# Reading a minibinder's interface with Holliday junction resolvase

The target is Holliday junction resolvase.

Target sequence: MASPAYNKRKGADWEISLRNEFRELGFDIERLHLNGADDEGDLVIRLDGKFVVIEAKNAKLEPSTFIKQMEDETENFRRNRGLDPEKVEGVVIVKRRGLSWRKALVLTTVERHFGLEGPL

Starting binder sequence: MEVKLEDVKKFAAFGGMKPIPDVPDEIDDEFSKKKVEHRKRTGKDMTEEERIKTMTDLLEESGEFKVVR

Folding the sequences together gives this model.
């Protein structure tokens, strides 16, 4: 069974890889580091006046857990910056073993994917 | 309007990902463009000092803000 240190290093390597790959494509992307606050996600892209918060996973697929974490971290990111909800989105990016970073899984919800958010 | 240098420093420390209150999105968008252009041209990230100077210049060139200590 892999050690906690190995899993932490594996996760950090995935984050660094994603940041570097997105930067090569010209995205404005940064790694997020908490300074005593709630987790705000792993990476953020600034795009078209919005922030896309990324939860990066290099681990066994746990979709409900990953989405919940991403939603909580995205809300922390939004709240800590005083941003309106329409200015921030969240996604999960899950590494697929042995495949290009471009073949990674994007996890989101039906609501976010089809733009069904907003007042009922 | 006045913007404190410490707020510009905080903005720079977060790579421009923590907006300064009351500064319009247009200025943040232009900062983002300059950051991406810098990396493309030089192969390196702006330093924190370069971010501070870039954002200070953008704020003051807008004619709407002055950066103060």
């Amino acid at each position: 069974m892999a050690s906690p240190a190995y899993n932490k290093r594996k996760g950090a390597d995935w984050e660094i890889s994603l940041r570097n790959e997105f930067r090569e494509l010209g995205f404005d992307i940064e790694r997020l580091h908490l300074n005593g606050a709630d987790d705000e996600g792993d990476l953020v892209i600034r795009l078209d006046g919005k922030f896309v918060v990324i939860e990066a996973k290099n681990a066994k697929l746990e979709p409900s857990t990953f989405i919940k974490q991403m939603e909580d971290e995205t809300e922390n990111f939004r709240r800590n910056r005083g941003l309106d909800p329409e200015k921030v989105e969240g996604v999960v990016i899950v590494k697929r073993r042995g495949l290009s970073w471009r073949k990674a899984l994007v996890l989101t919800t039906v609501e976010r994917h089809f733009g069904l958010e907003g007042p009922l | 309007m006045e913007v404190k240098l410490e707020d510009v420093k905080k903005f720079a420390a977060f790579g421009g990902m923590k907006p300064i209150p009351d500064v319009p999105d247009e200025i943040d968008d232009e900062f983002s463009k300059k950051k991406v252009e810098h990396r493309k041209r030089t192969g390196k990230d702006m330093t924190e000092e370069e971010r501070i100077k870039t954002m200070t210049d953008l704020l003051e060139e807008s004619g709407e803000f002055k950066v103060v200590r």

Every structure and binding outcome here is a computer prediction, and none comes from a laboratory measurement.

## The binder's loops

Round 1 makes the swap D45W. The binder's loop residue Asp45 forms a salt bridge with target Arg23. Can a large aromatic ring stand in for that charge?

Prediction: The swap is expected to diminish binding severely, and no reliable binding position emerges. Losing the charge pair, adding bulk, or both may be responsible. The starting design remains the parent sequence, the one on which new swaps are made.

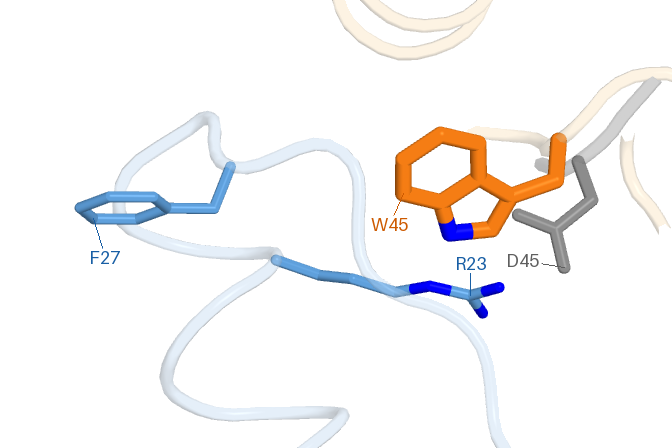
D45W overlaid on the parent's pose near target Arg23 and Phe27, with the old side chain gray, the new one orange and target residues blue. Here and below, any dashes link polar atoms that lie close in one sampled model; the description keeps to bonds found in a majority of the models.

Round 2 tries M17N. The binder's loop residue Met17 rests against target Asp28, Ile29, Glu30, Val44, Arg46 and Phe51, and its backbone hydrogen-bonds to target Arg81. How does a shorter, polar residue fare?

Prediction: This swap is predicted to be highly damaging and is dropped. Asn17 keeps the backbone bond but otherwise touches only target Phe51, probably because it is too short to fill the site.

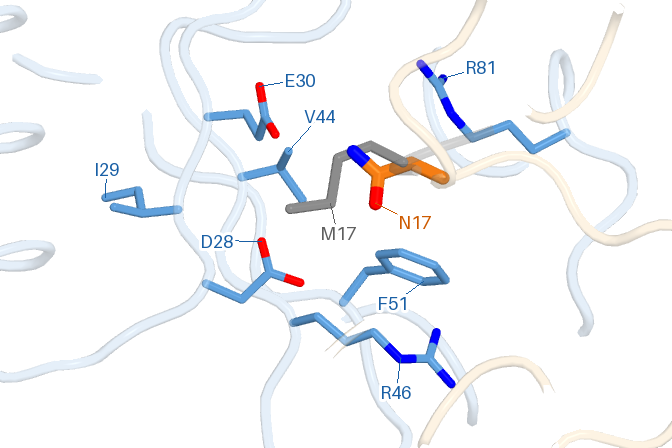
M17N among target Asp28, Ile29, Glu30, Val44, Arg46, Phe51 and Arg81.

## The target surface around Arg46 and Glu30

Round 3 brings D28L. The binder's Asp28, in its second helix, only grazes target Arg46. What happens when this acid becomes hydrophobic?

Prediction: Leucine is predicted to boost binding, and it joins the parent sequence. It settles against target Arg46, whose long hydrocarbon stem likely suits a nonpolar neighbor. The backbone of binder Asp25 also gains a hydrogen bond to that arginine.

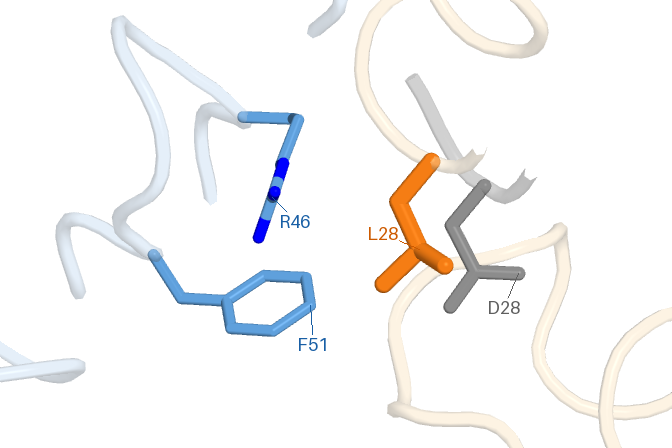
D28L beside target Arg46 and Phe51.

Round 4 tests G15N. The binder's loop residue Gly15 makes scant contact with target Glu30. What does adding a side chain do?

Prediction: The swap is predicted to be advantageous and is carried forward. Asn15 lies against target Glu30 and hydrogen-bonds to it. The likely benefit is a polar side chain occupying space that glycine leaves empty.

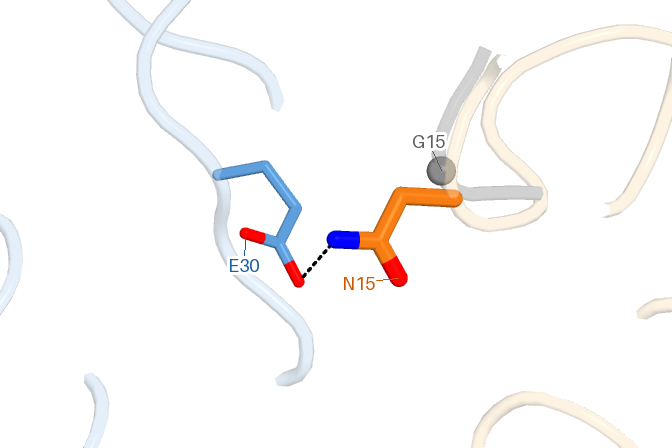
G15N next to target Glu30.

Round 5 combines D29H/S32R in the binder's second helix. Asp29 forms a salt bridge with target Arg46, touches target Asp48 and hydrogen-bonds to the backbone of target Gly49. Ser32 hydrogen-bonds to target Asp28 and touches it and Arg46. How do larger residues fare here?

Prediction: Together they are predicted to diminish binding sharply, leaving no dependable model of the complex, and neither is kept. Removing an acid and adding a positive charge near target Arg46 could be unfavorable, but the two effects cannot be separated.

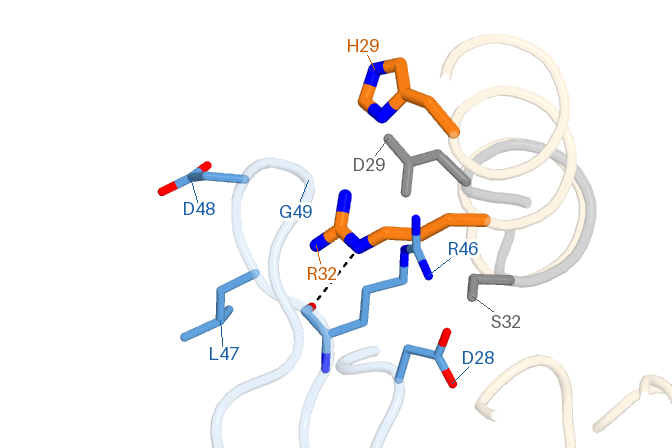
D29H/S32R with target Asp28, Arg46, Leu47, Asp48 and Gly49.

Round 6 pairs M17H/L28W. Binder Met17 fills its site around target Val44 and Phe51, while binder Leu28 leans on target Arg46. What do two rings make of these positions?

Prediction: The pair is predicted to be very damaging, so the parent sequence stands. His17 hydrogen-bonds to target Asp28 but loses target Ile29 and Arg46. Trp28 extends to target Phe51 and Leu83, while binder Asn15 loses its hydrogen bond. The rigid rings may crowd the site, though neither can be blamed individually.

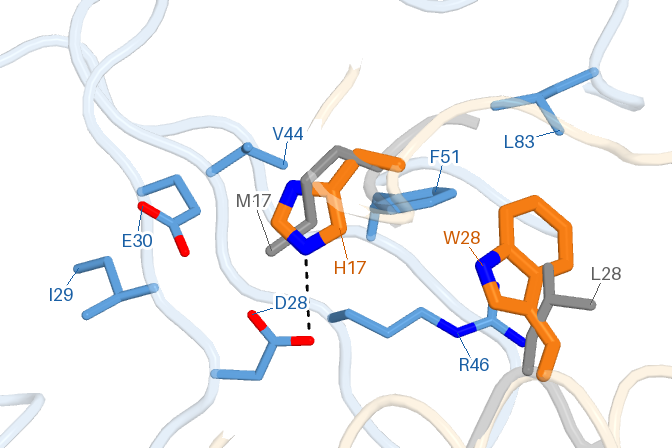
M17H/L28W among target Asp28, Ile29, Glu30, Val44, Arg46, Phe51 and Leu83.

## The flanks of the interface

Round 7 introduces K18Y/R39Y. The binder's loop residue Lys18 touches target Arg81. Arg39, in the binder's second helix, sits against the similarly charged target Arg23 and hydrogen-bonds to the backbone of target Phe27. How do tyrosines compare?

Prediction: The pair is predicted to boost binding, and both enter the parent sequence. Tyr18 stays against target Arg81 and hydrogen-bonds to the backbone of target Asn80. Tyr39 rests on target Arg23 and hydrogen-bonds to target Glu24. Neutral rings may suit these arginines, but the gain cannot be assigned to either swap alone.

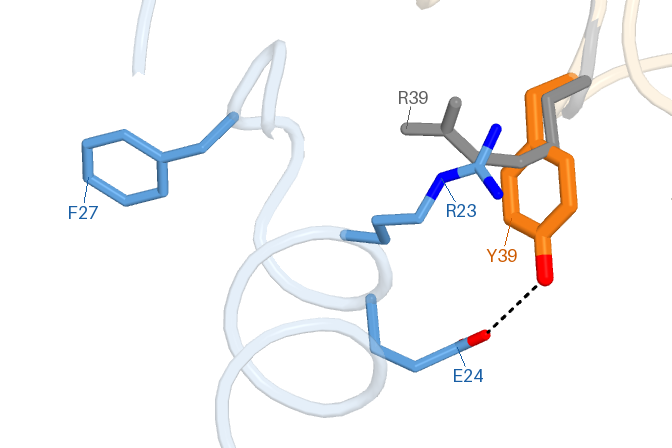
R39Y near target Arg23, Glu24 and Phe27.

Round 8 applies F14E/D29E. Phe14, in the binder's first helix, just brushes target Arg81. Binder Asp29 bonds to target Arg46 and the backbone of target Gly49. What follows if both become glutamate?

Prediction: A steep loss of binding is predicted, with no trustworthy placement of the binder, and the pair is discarded. The longer acid may misalign the bonds at position 29, or losing Phe14 may unsettle the binder's own fold.

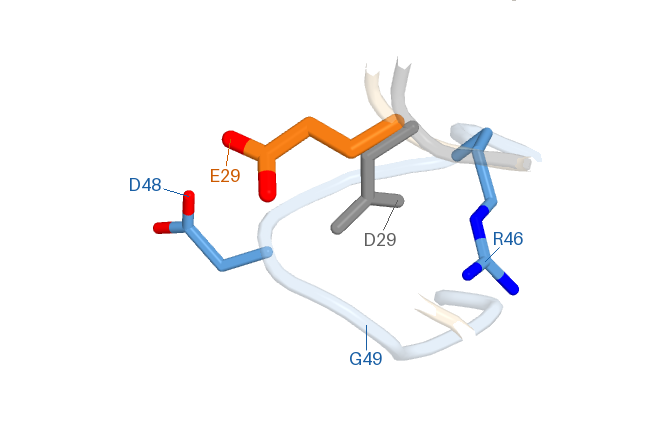
D29E overlaid on the parent's pose near target Arg46, Asp48 and Gly49.

Round 9 makes the swap D25E. Asp25, in the binder's second helix, forms salt bridges with target Arg46 and Lys87, touches target Gly49, and bonds to Arg46 through its backbone. Does one extra carbon matter?

Prediction: Glutamate is predicted to diminish binding and is not kept. It retains target Gly49 and Lys87 but loses both links to target Arg46. The longer acid seems less able to bridge the two positive residues.

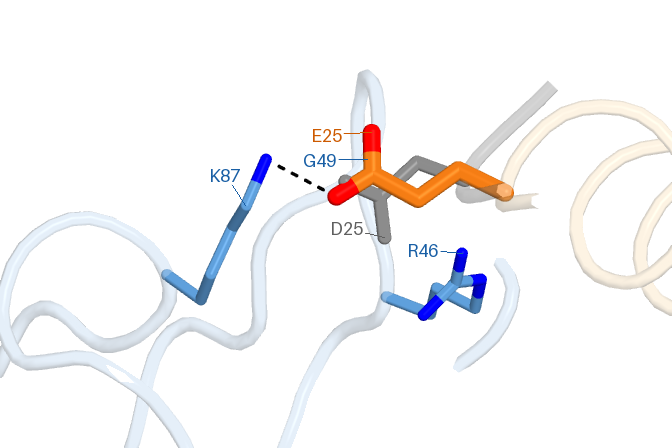
D25E with target Arg46, Gly49 and Lys87.

## The binder loop facing target Glu30 and Arg81

Round 10 tries N15H. Binder Asn15 touches and hydrogen-bonds to target Glu30. Can histidine take its place?

Prediction: The swap is predicted to be tolerated, with little change, and the parent sequence keeps Asn15. His15 still contacts target Glu30 without the hydrogen bond, which suggests that occupying this spot matters more than that particular bond.

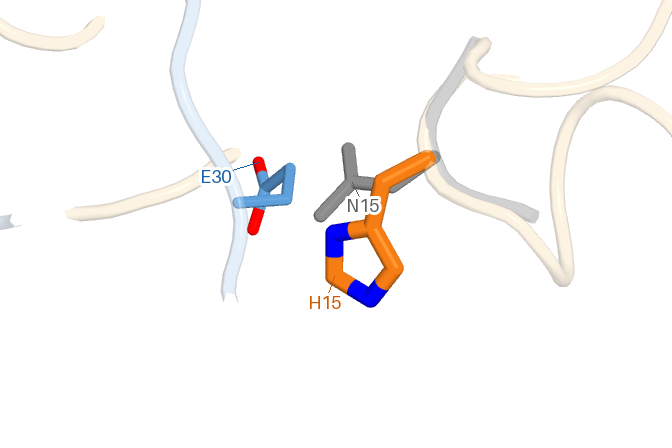
N15H beside target Glu30.

Round 11 combines N15R/K35V. Binder Asn15 bonds to target Glu30, while Lys35, in the binder's second helix, forms salt bridges with target Asp28 and Glu30. What if the positive charge moves from helix to loop?

Prediction: The combination is predicted to be damaging and is set aside. Arg15 pairs with target Glu30 but approaches the positive target Arg23. Val35 touches target Asp28 without either salt bridge. Repulsion, the lost bridges, or both could account for the decline.

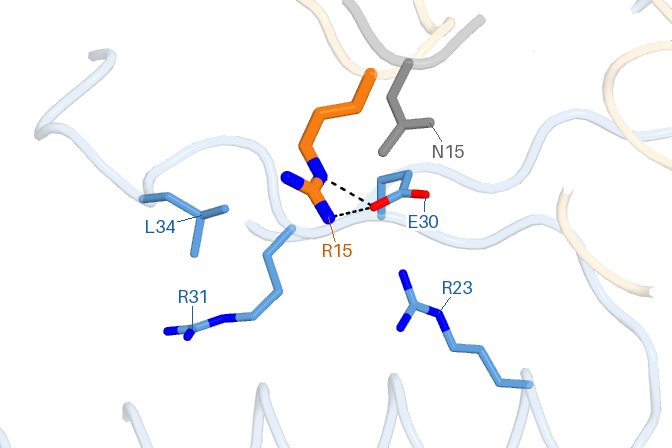
N15R near target Arg23, Glu30, Arg31 and Leu34.

Round 12 tests P19R. The binder's loop residue Pro19 nestles against target Arg81 and Leu83. How does a long, charged side chain do there?

Prediction: Arginine is predicted to diminish binding greatly, so proline stays. The new residue keeps only target Leu83, and binder Tyr18 and Asp25 each lose a hydrogen bond. Proline's stiff ring probably helps shape the loop.

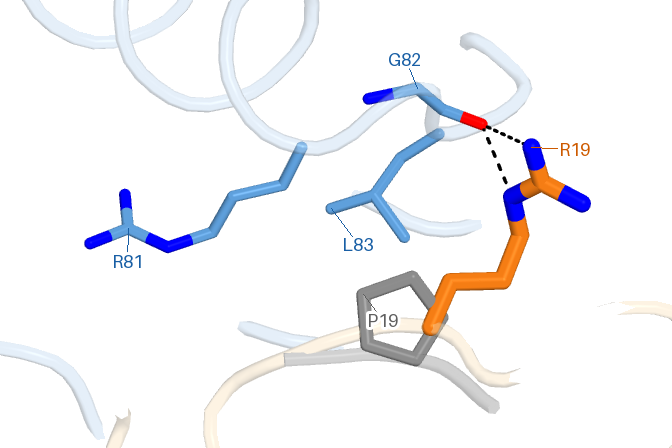
P19R with target Arg81, Gly82 and Leu83.

## The helix face and the neighboring pocket

Round 13 brings Y39K. Binder Tyr39 lies on target Arg23 and hydrogen-bonds to target Glu24. What does a positive charge do here?

Prediction: Binding is predicted to stay about level, and the parent sequence is unchanged. Lys39 loses both contacts and sits near the like charge of target Arg23. The contacts do not explain this tolerance, which suggests that Tyr39 is dispensable.

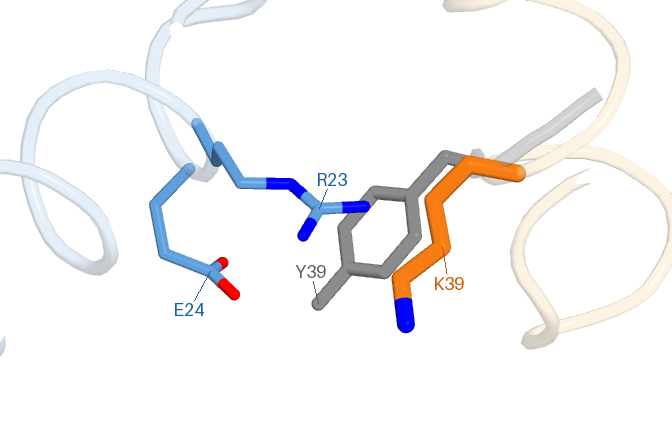
Y39K near target Arg23 and Glu24.

Round 14 tries M17K. Binder Met17 spans target Asp28, Ile29, Glu30, Val44, Arg46 and Phe51. Can lysine occupy this site?

Prediction: Lysine is predicted to be tolerated, with no clear gain, so methionine stays. Lys17 keeps target Val44, Arg46 and Phe51, adds target Ile45, and forms a salt bridge with target Asp28. Its long, flexible chain likely mimics methionine in a way asparagine and histidine cannot.

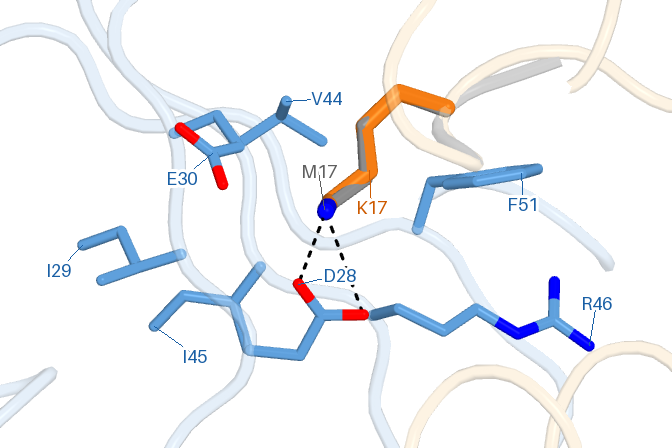
M17K among target Asp28, Ile29, Glu30, Val44, Ile45, Arg46 and Phe51.

Round 15 pairs Y18L/D25F. Binder Tyr18 touches target Arg81 and bonds to the backbone of target Asn80, while binder Asp25 bridges target Arg46 and Lys87. What comes of making both nonpolar?

Prediction: The pair is predicted to leave binding much the same and is not adopted. Leu18 keeps only target Arg81, while Phe25 lies against target Phe51, Leu83 and Lys87. This new hydrophobic contact may offset the lost polar bonds, compensation that glutamate at position 25 does not offer.

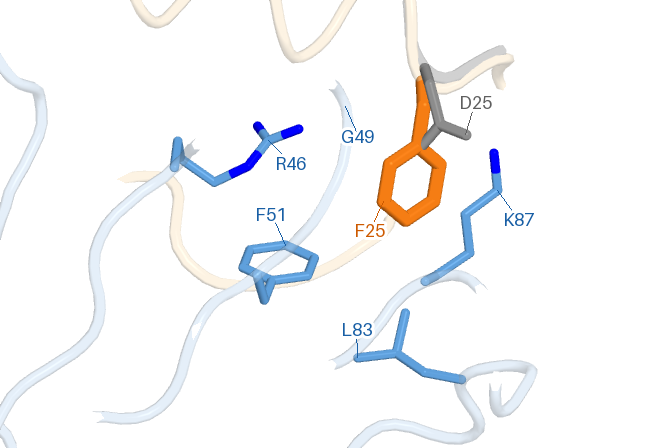
D25F with target Arg46, Gly49, Phe51, Leu83 and Lys87.

Round 16 makes the swap K35R. Binder Lys35 forms salt bridges with target Asp28 and Glu30. Are the two basic residues interchangeable?

Prediction: Arginine is predicted to be damaging, and lysine remains. Arg35 keeps both bridges and bonds to the backbone of target Ile29, but it nears target Arg23, and binder Asn15 loses its hydrogen bond. Its broader charged tip may be a poorer fit so close to another arginine.

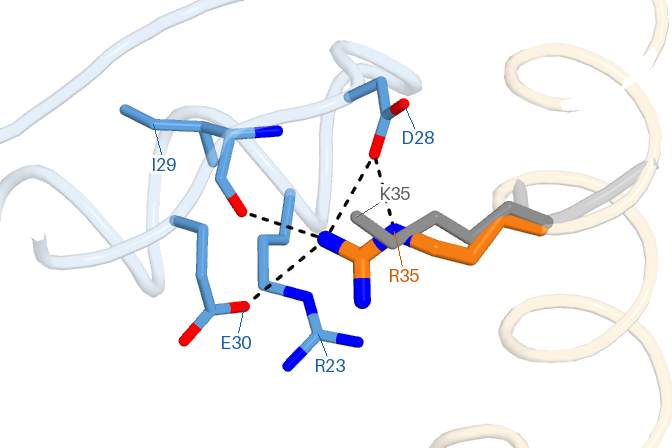
K35R near target Arg23, Asp28, Ile29 and Glu30.

Round 17 tests M17P. Binder Met17 reaches across the site lined by target Ile29, Val44 and Phe51, with its backbone bonded to target Arg81. How does a compact, nonpolar ring compare?

Prediction: Proline is predicted to diminish binding drastically and is dropped. It keeps only target Phe51 and the backbone bond, the binder shifts, and binder Asn15 loses target Glu30. Nonpolar character without reach appears insufficient.

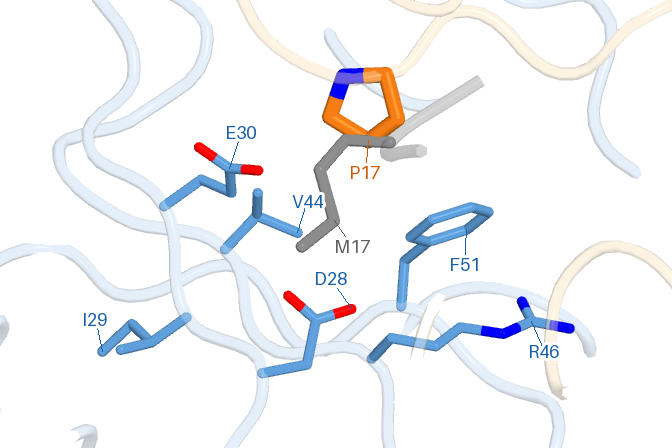
M17P among target Asp28, Ile29, Glu30, Val44, Arg46 and Phe51.

## What the target asks of a binder

The best design is the parent sequence from round 7, carrying G15N/K18Y/D28L/R39Y. It is predicted to bind far better than the starting design, and its interface is modelled with confidence.

Final binder sequence: MEVKLEDVKKFAAFNGMYPIPDVPDEILDEFSKKKVEHYKRTGKDMTEEERIKTMTDLLEESGEFKVVR

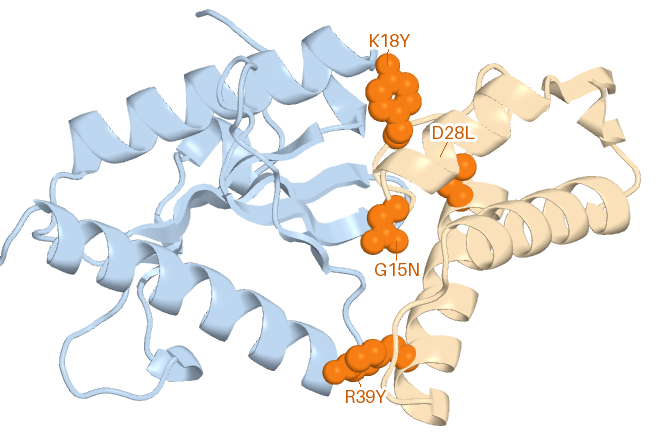
The whole final complex, with the target pale blue, the binder pale orange and side chains that differ from the start as orange spheres.

The predictions favor a long, flexible side chain, methionine or lysine, at binder position 17, reaching target Val44, Arg46 and Phe51. In the same loop they favor proline at 19 against target Arg81 and Leu83, and asparagine or histidine at 15 beside target Glu30.

Elsewhere on the binder, they favor leucine at 28 against target Arg46, lysine at 35 between target Asp28 and Glu30, and aspartate at 45 facing target Arg23. Position 25 suits aspartate, although phenylalanine is tolerated alongside Leu18. Asp29 and Ser32 seem worth preserving, but they change only in paired swaps. Tyrosines at 18 and 39 help as a pair, yet neither appears essential.

The predictions disfavor short or rigid side chains at binder position 17, arginine at 19 or 35, and tryptophan at 45. They also caution against assuming that the same charge gives the same fit, since both D25E and K35R are predicted to weaken binding.